Side-chain replacements in a minibinder against a leucine-rich repeat protein

The surface covered by this binder was a stretch of loops on a leucine-rich repeat protein from Methanobrevibacter sp. Acidic side chains lay there alongside aromatic rings, aliphatic groups and a lysine. The binder was a helical miniprotein of 73 residues.

The target sequence, possibly a single domain of the protein: MTIDELHIKLDLQYENKINILKDVAIKCNEGYLFIDSSNGHCYLFDKNGNEDDIKKIKSIGEDAFAYCENLESIEIPDSVKSIGIDAFWFCKNLKSIIIPDSVTSIRNFTFLGCTNLKSLTFKRKTIDQVKAMRNYPFGIKDESIIRCI

The starting binder: LFEELDNAKTDEQFYIGIHKIKMFIKNNPDLSKEELQEMRDRLEDVKDKVEPGSMVDQYREHNVRVIEEYMSR

Here is the predicted structure of the unmutated complex.
């Protein structure tokens, strides 16, 4: 099953609520990762198009969403431990992203070119803890968008 | 491959040109050391065209180091 075939199947199943990231290599060992653009929720689907456990996703890989202009928001699954180099490189329409406290590693330039990003929110961290993370500010030019909850 | 980088005038254009080289290397794992050296040299040529220490200079330098790691395997 191709990514396009899976997108058609999911559109029928979820009433066109799930976006496909066509220009990103989101093929993982577990199947396919999809994001609902309306709320940023992530879904994992196996190679047969059946929904699978999102908790199997342990990392967002290098360049995973690079150039993904369709991505407007994402809530990173709380199973994710690391986010790779250039993972959201030039996601020009990304407006908000939520980083769960499970993420301990954000690599270089992750958000470089995210020119419309208005909120980068870290759960259960202080701003001092975020600033102490390796590779801070992760490619962000305007650090005032970095928030903690 | 090098056209975007050779014609770059803005920081954004430099980022795109550098990233194209990165992706080419990633997609062609059997590049020779001589081919990798040329790509490294092209990224080094950018050093004099951007502000020292700027984010684009840091992006350039990072990708130079990645190429050097490939060459030393």

The binder met the target through helix 2, which carried Glu12, Tyr15, His19, Lys22, Met23 and Lys26, and helix 4, which carried Met55, Tyr59 and His62. Each candidate made one replacement in the best design so far and was compared with that design. All structures, and every gain or loss in binding, came from computation and were not checked by experiment.

1. The first candidate, Lys26Arg in helix 2, ranked about level with the starting design. The lysine had formed a hydrogen bond to the backbone of the target's Glu62 and a salt bridge with its Asp63, and arginine did the same. Either long, positively charged side chain apparently suited this spot. The starting design was kept.

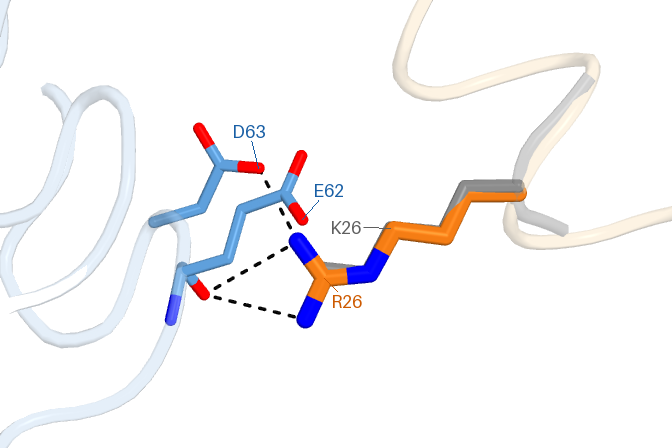
Lys26Arg beside target Glu62 and Asp63, with the old side chain in gray, the new one in orange and the target's residues in blue. Throughout, dashed lines are the polar contacts of just the one model drawn; the text goes by what most predictions agree on, which may be fewer bonds.

2. His19Leu, also in helix 2, made the design far less likely to bind, by the model. Histidine had hydrogen-bonded to target Asp63 while resting against target Trp89. With leucine, the binder could not be placed reliably, so there were no new contacts to read. A leucine side chain cannot form hydrogen bonds, and leaving the aspartate without that partner was a plausible cause.

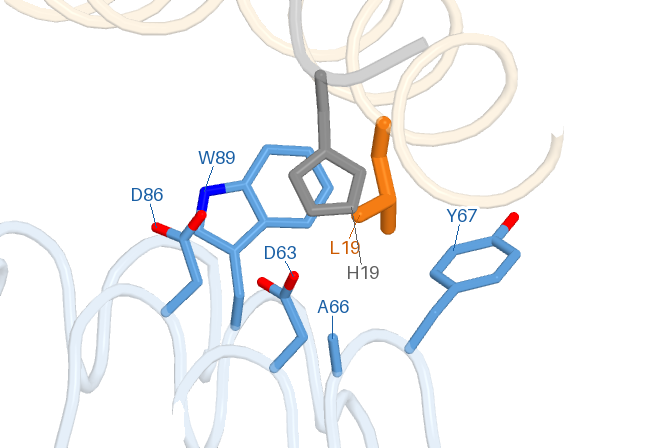
His19Leu with target Asp63, Ala66, Tyr67, Asp86 and Trp89.

3. With Ile16Phe, the binder was predicted to bind more tightly. From helix 2, isoleucine had only grazed the target's Tyr67 and Trp89, whereas phenylalanine settled against both and reached Phe90 as well. The longer, flat side chain probably filled space beside these aromatic residues and covered more of their nonpolar surface. This candidate became the best design so far, and Phe16 was carried forward.

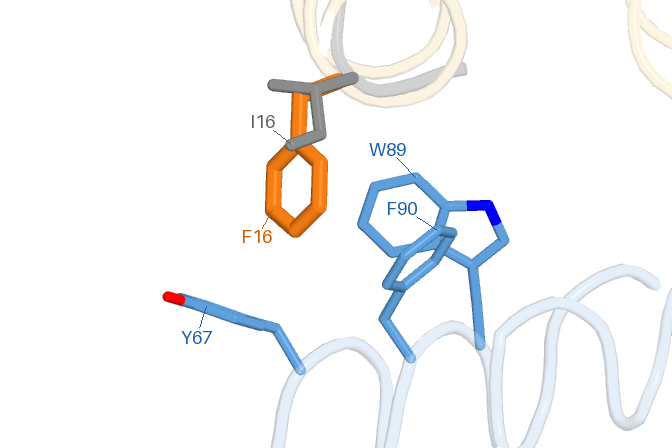
Ile16Phe with the target's Tyr67, Trp89 and Phe90.

4. In helix 4, Tyr59Lys ranked far lower than the best design so far. Tyrosine had hydrogen-bonded to target Asp86 and Trp89 and had lain against those residues, Phe109 and Leu112. Lysine formed a salt bridge with Asp86 and still touched Trp89 and Phe109, but gave up Leu112 and the hydrogen bond to Trp89. Elsewhere, binder Met55 picked up target Leu112, while binder His19 lost its hydrogen bond to target Asp63. A new charge pair seemed a poor exchange for a ring that supplied both packing and polar bonds.

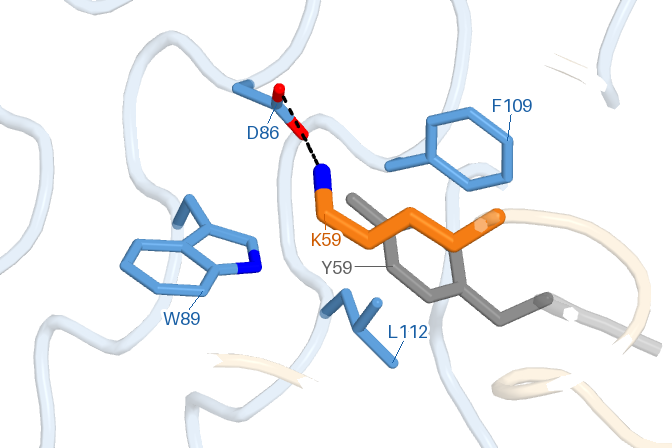
Tyr59Lys among target Asp86, Trp89, Phe109 and Leu112.

5. Phe16Asp was predicted to impair binding severely. The phenylalanine's packing against target Tyr67, Trp89 and Phe90 gave way to a faint contact with Trp89. Aspartate was probably too short to span these rings, and its charge would be costly to shield from water beside them.

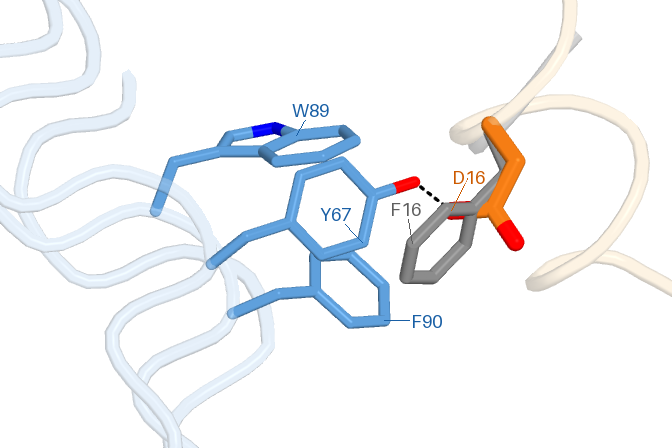
Phe16Asp beside target Tyr67, Trp89 and Phe90.

6. The candidate carrying His19Trp ranked lower. Like histidine, tryptophan hydrogen-bonded to target Asp63 and leaned on Trp89, and it added contacts with the target's Ala66 and Tyr67. The contacts therefore did not explain the loss. The larger ring may have been awkward to accommodate, but in any case touching more of the target did not guarantee a higher rank.

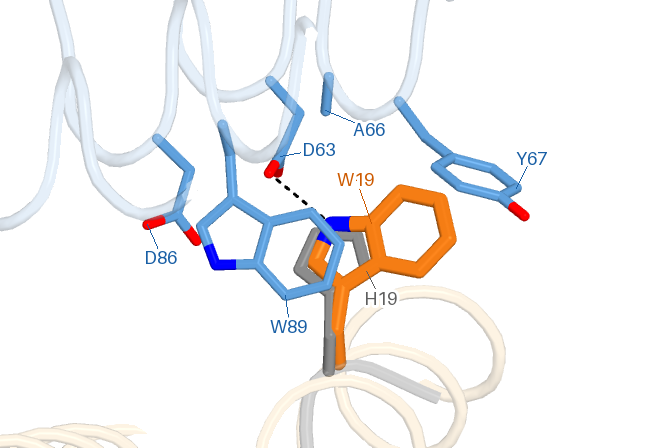
His19Trp with target Asp63, Ala66, Tyr67, Asp86 and Trp89.

7. Lys22Arg, in helix 2, gave a design predicted to bind much more weakly. Lysine had formed salt bridges with the target's Glu62, Asp63 and Asp86 while lying against Glu62. Arginine kept the salt bridges and lost only the packing, a small change for so large an effect. Perhaps its broad, flat end fitted this acidic cluster less well than lysine's compact amino group. The same exchange had been neutral at binder position 26, so how conservative it was depended on the site.

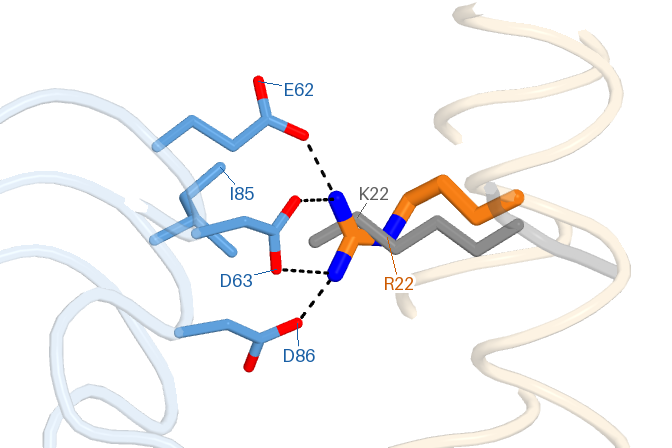
Lys22Arg with the target's Glu62, Asp63, Ile85 and Asp86.

8. Phe16Ala ranked far lower. Alanine just brushed target Trp89, and the ring's contacts with Tyr67 and Phe90 were gone. Because alanine carries no charge, this suggested that losing the aromatic packing was enough for a large penalty, and might also account for much of the result with aspartate.

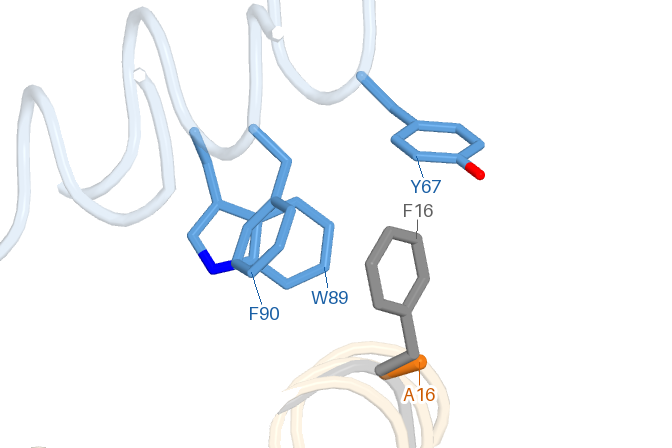
Phe16Ala next to target Tyr67, Trp89 and Phe90.

9. By the model, the Lys22His candidate was less likely to bind. Histidine made hydrogen bonds to target Glu62 and Asp63 in place of lysine's salt bridges, and no longer engaged Asp86. A shorter, mostly neutral side chain would be expected to satisfy these acids less fully. Yet histidine cost less than arginine had, so charge alone could not account for the preference at this position.

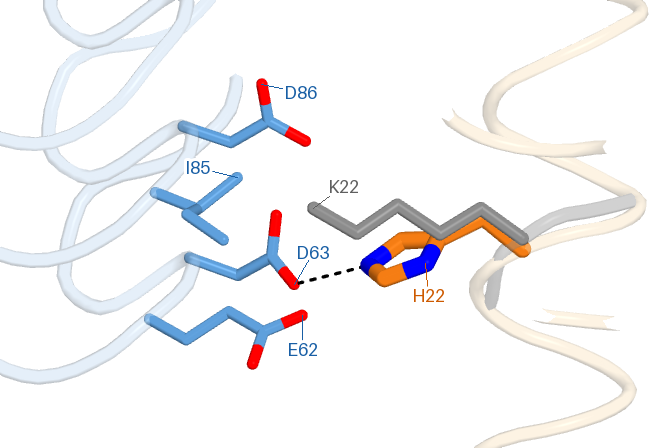
Lys22His beside target Glu62, Asp63, Ile85 and Asp86.

10. Tyr59His was predicted to weaken binding greatly. Histidine preserved the hydrogen bond to target Asp86 and the contact with Phe109, but lost the tyrosine's interactions with Trp89 and Leu112. A new contact between binder His62 and target Ile85 did not make up the difference. The smaller ring apparently could not span the site as tyrosine had.

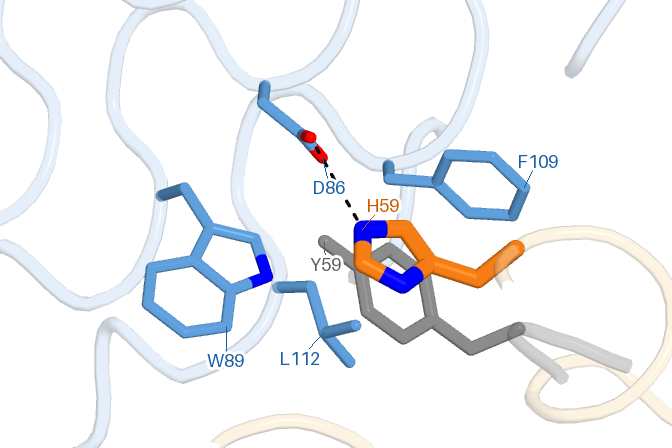
Tyr59His with target Asp86, Trp89, Phe109 and Leu112.

11. At the same position, Tyr59Val ranked far lower. Valine touched target Trp89 and Phe109, but offered no side-chain hydrogen bonds and reached neither Asp86 nor Leu112. Other contacts shifted too: binder Tyr15, His19 and Met55 gained target Trp89, Tyr67 and Leu112, respectively, while binder Phe16 came away from target Trp89 and Phe90. Together with lysine and histidine, valine suggested that this site favored tyrosine's particular combination of reach, ring surface and a polar tip.

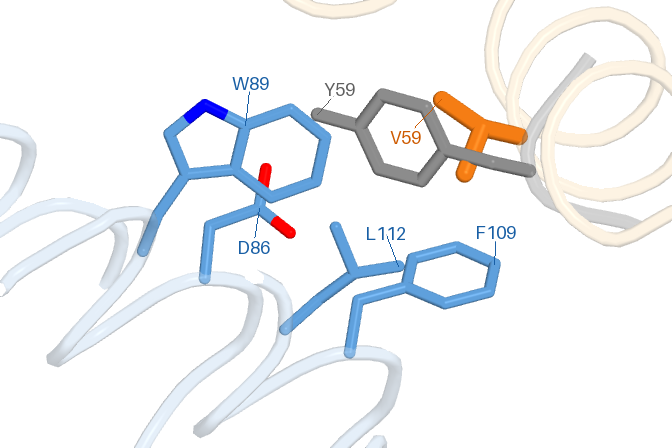
Tyr59Val among the target's Asp86, Trp89, Phe109 and Leu112.

12. Lys22Ile left the design much less likely to bind, by the model. Where lysine had paired with target Glu62, Asp63 and Asp86, isoleucine found no lasting contact. Binder Lys26 gained a salt bridge with Glu62, but binder Tyr59 lost both its hydrogen bond and its packing with Asp86. A nonpolar side chain had little to offer the acids, and the disturbance seemed to spread from helix 2 to helix 4.

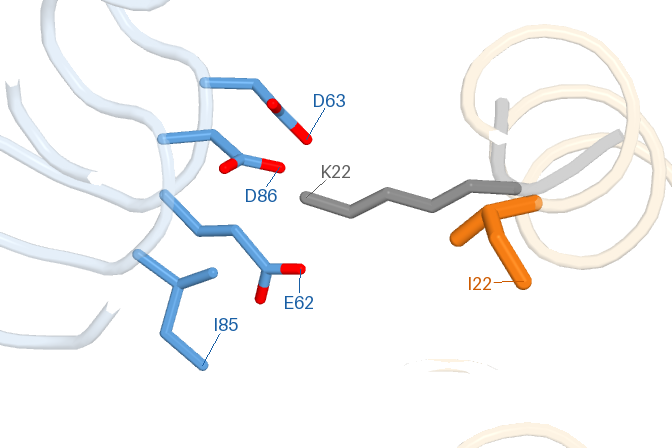
Lys22Ile with target Glu62, Asp63, Ile85 and Asp86.

13. For Glu12Ile, in helix 2, the prediction was much weaker binding. Glutamate had rested on target Phe90 and formed a salt bridge with target Lys92. The isoleucine candidate yielded no trustworthy arrangement of the complex. Loss of the charge pair was a reasonable explanation, though it could be inferred only from the old contacts.

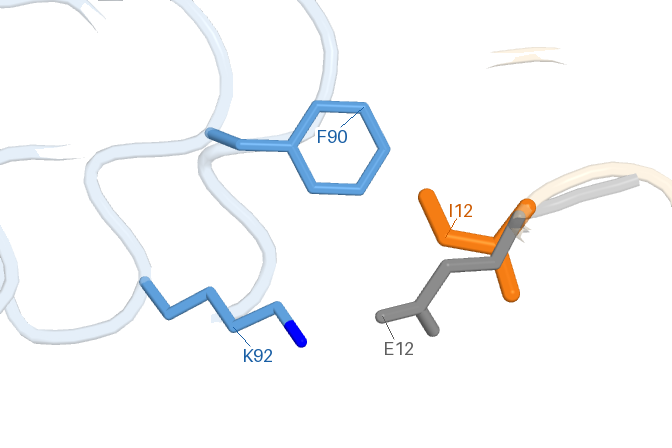
Glu12Ile, laid onto the earlier design's pose, with target Phe90 and Lys92.

14. Met55Phe, in helix 4, ranked far below the best design so far. Methionine had lain against target Phe109, while phenylalanine held no consistent contact with the target. A flexible chain may have fitted where a rigid ring could not. Having an aromatic neighbor on the target was evidently not enough to make a position suit phenylalanine.

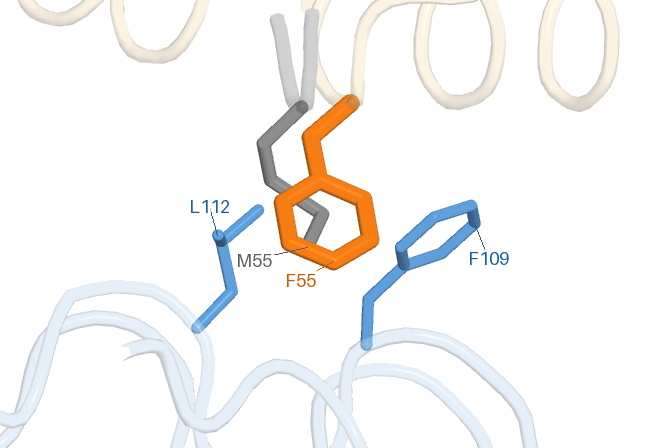
Met55Phe with target Phe109 and Leu112.

15. Glu12Arg was predicted to impair binding heavily. As with isoleucine, the binder's position on the target was too uncertain to show what replaced the glutamate's contacts with target Phe90 and Lys92. Both replacements removed the negative charge, which pointed to the salt bridge as important. Arginine may also have been repelled by Lys92.

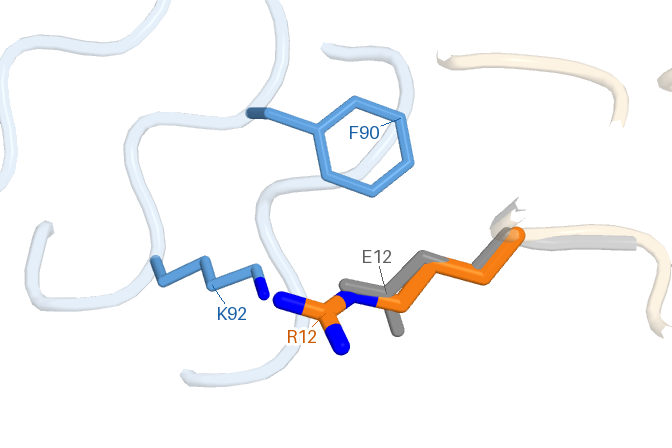
Glu12Arg, superimposed on the earlier design's pose, beside target Phe90 and Lys92.

16. The candidate with His62Phe, in helix 4, ranked higher. Histidine had touched only Phe109 of the target, and phenylalanine kept that contact while extending to Ile85 and Asn108. The histidine had made no hydrogen bond across the interface, so a slightly larger, less polar ring probably improved the packing at little cost. This replacement was kept.

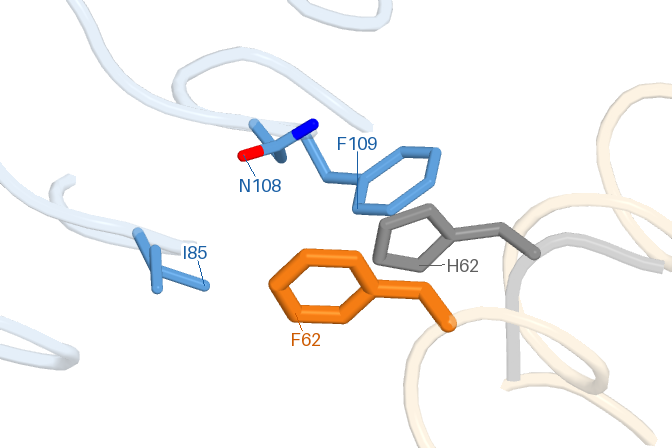
His62Phe with the target's Ile85, Asn108 and Phe109.

The best design overall was therefore Ile16Phe/His62Phe. It ranked far higher than the starting design, and its interface was predicted with confidence.

Its sequence: LFEELDNAKTDEQFYFGIHKIKMFIKNNPDLSKEELQEMRDRLEDVKDKVEPGSMVDQYREFNVRVIEEYMSR

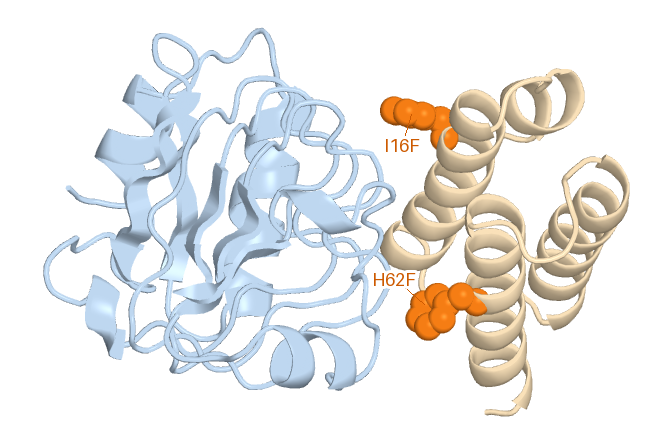
The whole final complex, with the target in pale blue, the binder in pale orange and the side chains from Ile16Phe/His62Phe as orange spheres.

What, then, did this target want from a binder? The predictions favored phenylalanine at binder position 16, against target Tyr67, Trp89 and Phe90, and at position 62, against target Ile85, Asn108 and Phe109. They favored tyrosine at position 59, where it combined broad packing with hydrogen bonds to target Asp86 and Trp89. For the target's charged residues, they preferred binder Lys22 among Glu62, Asp63 and Asp86, binder His19 as a compact hydrogen-bonding partner for Asp63, and binder Glu12 opposite Lys92. Position 26 accepted either lysine or arginine. The binder's Tyr15, Met23 and Gln58 also touched the target in the final complex, but were never varied.

The predictions argued against shrinking position 16, exchanging the tyrosine at 59, putting aliphatic side chains at 12, 19 or 22, and reversing the charge at 12. They also disfavored tryptophan at 19, arginine or histidine at 22, and phenylalanine in place of methionine at 55. What they favored overall was added nonpolar packing at positions 16 and 62, which had been only lightly engaged, with the side chains that made salt bridges and hydrogen bonds left in place.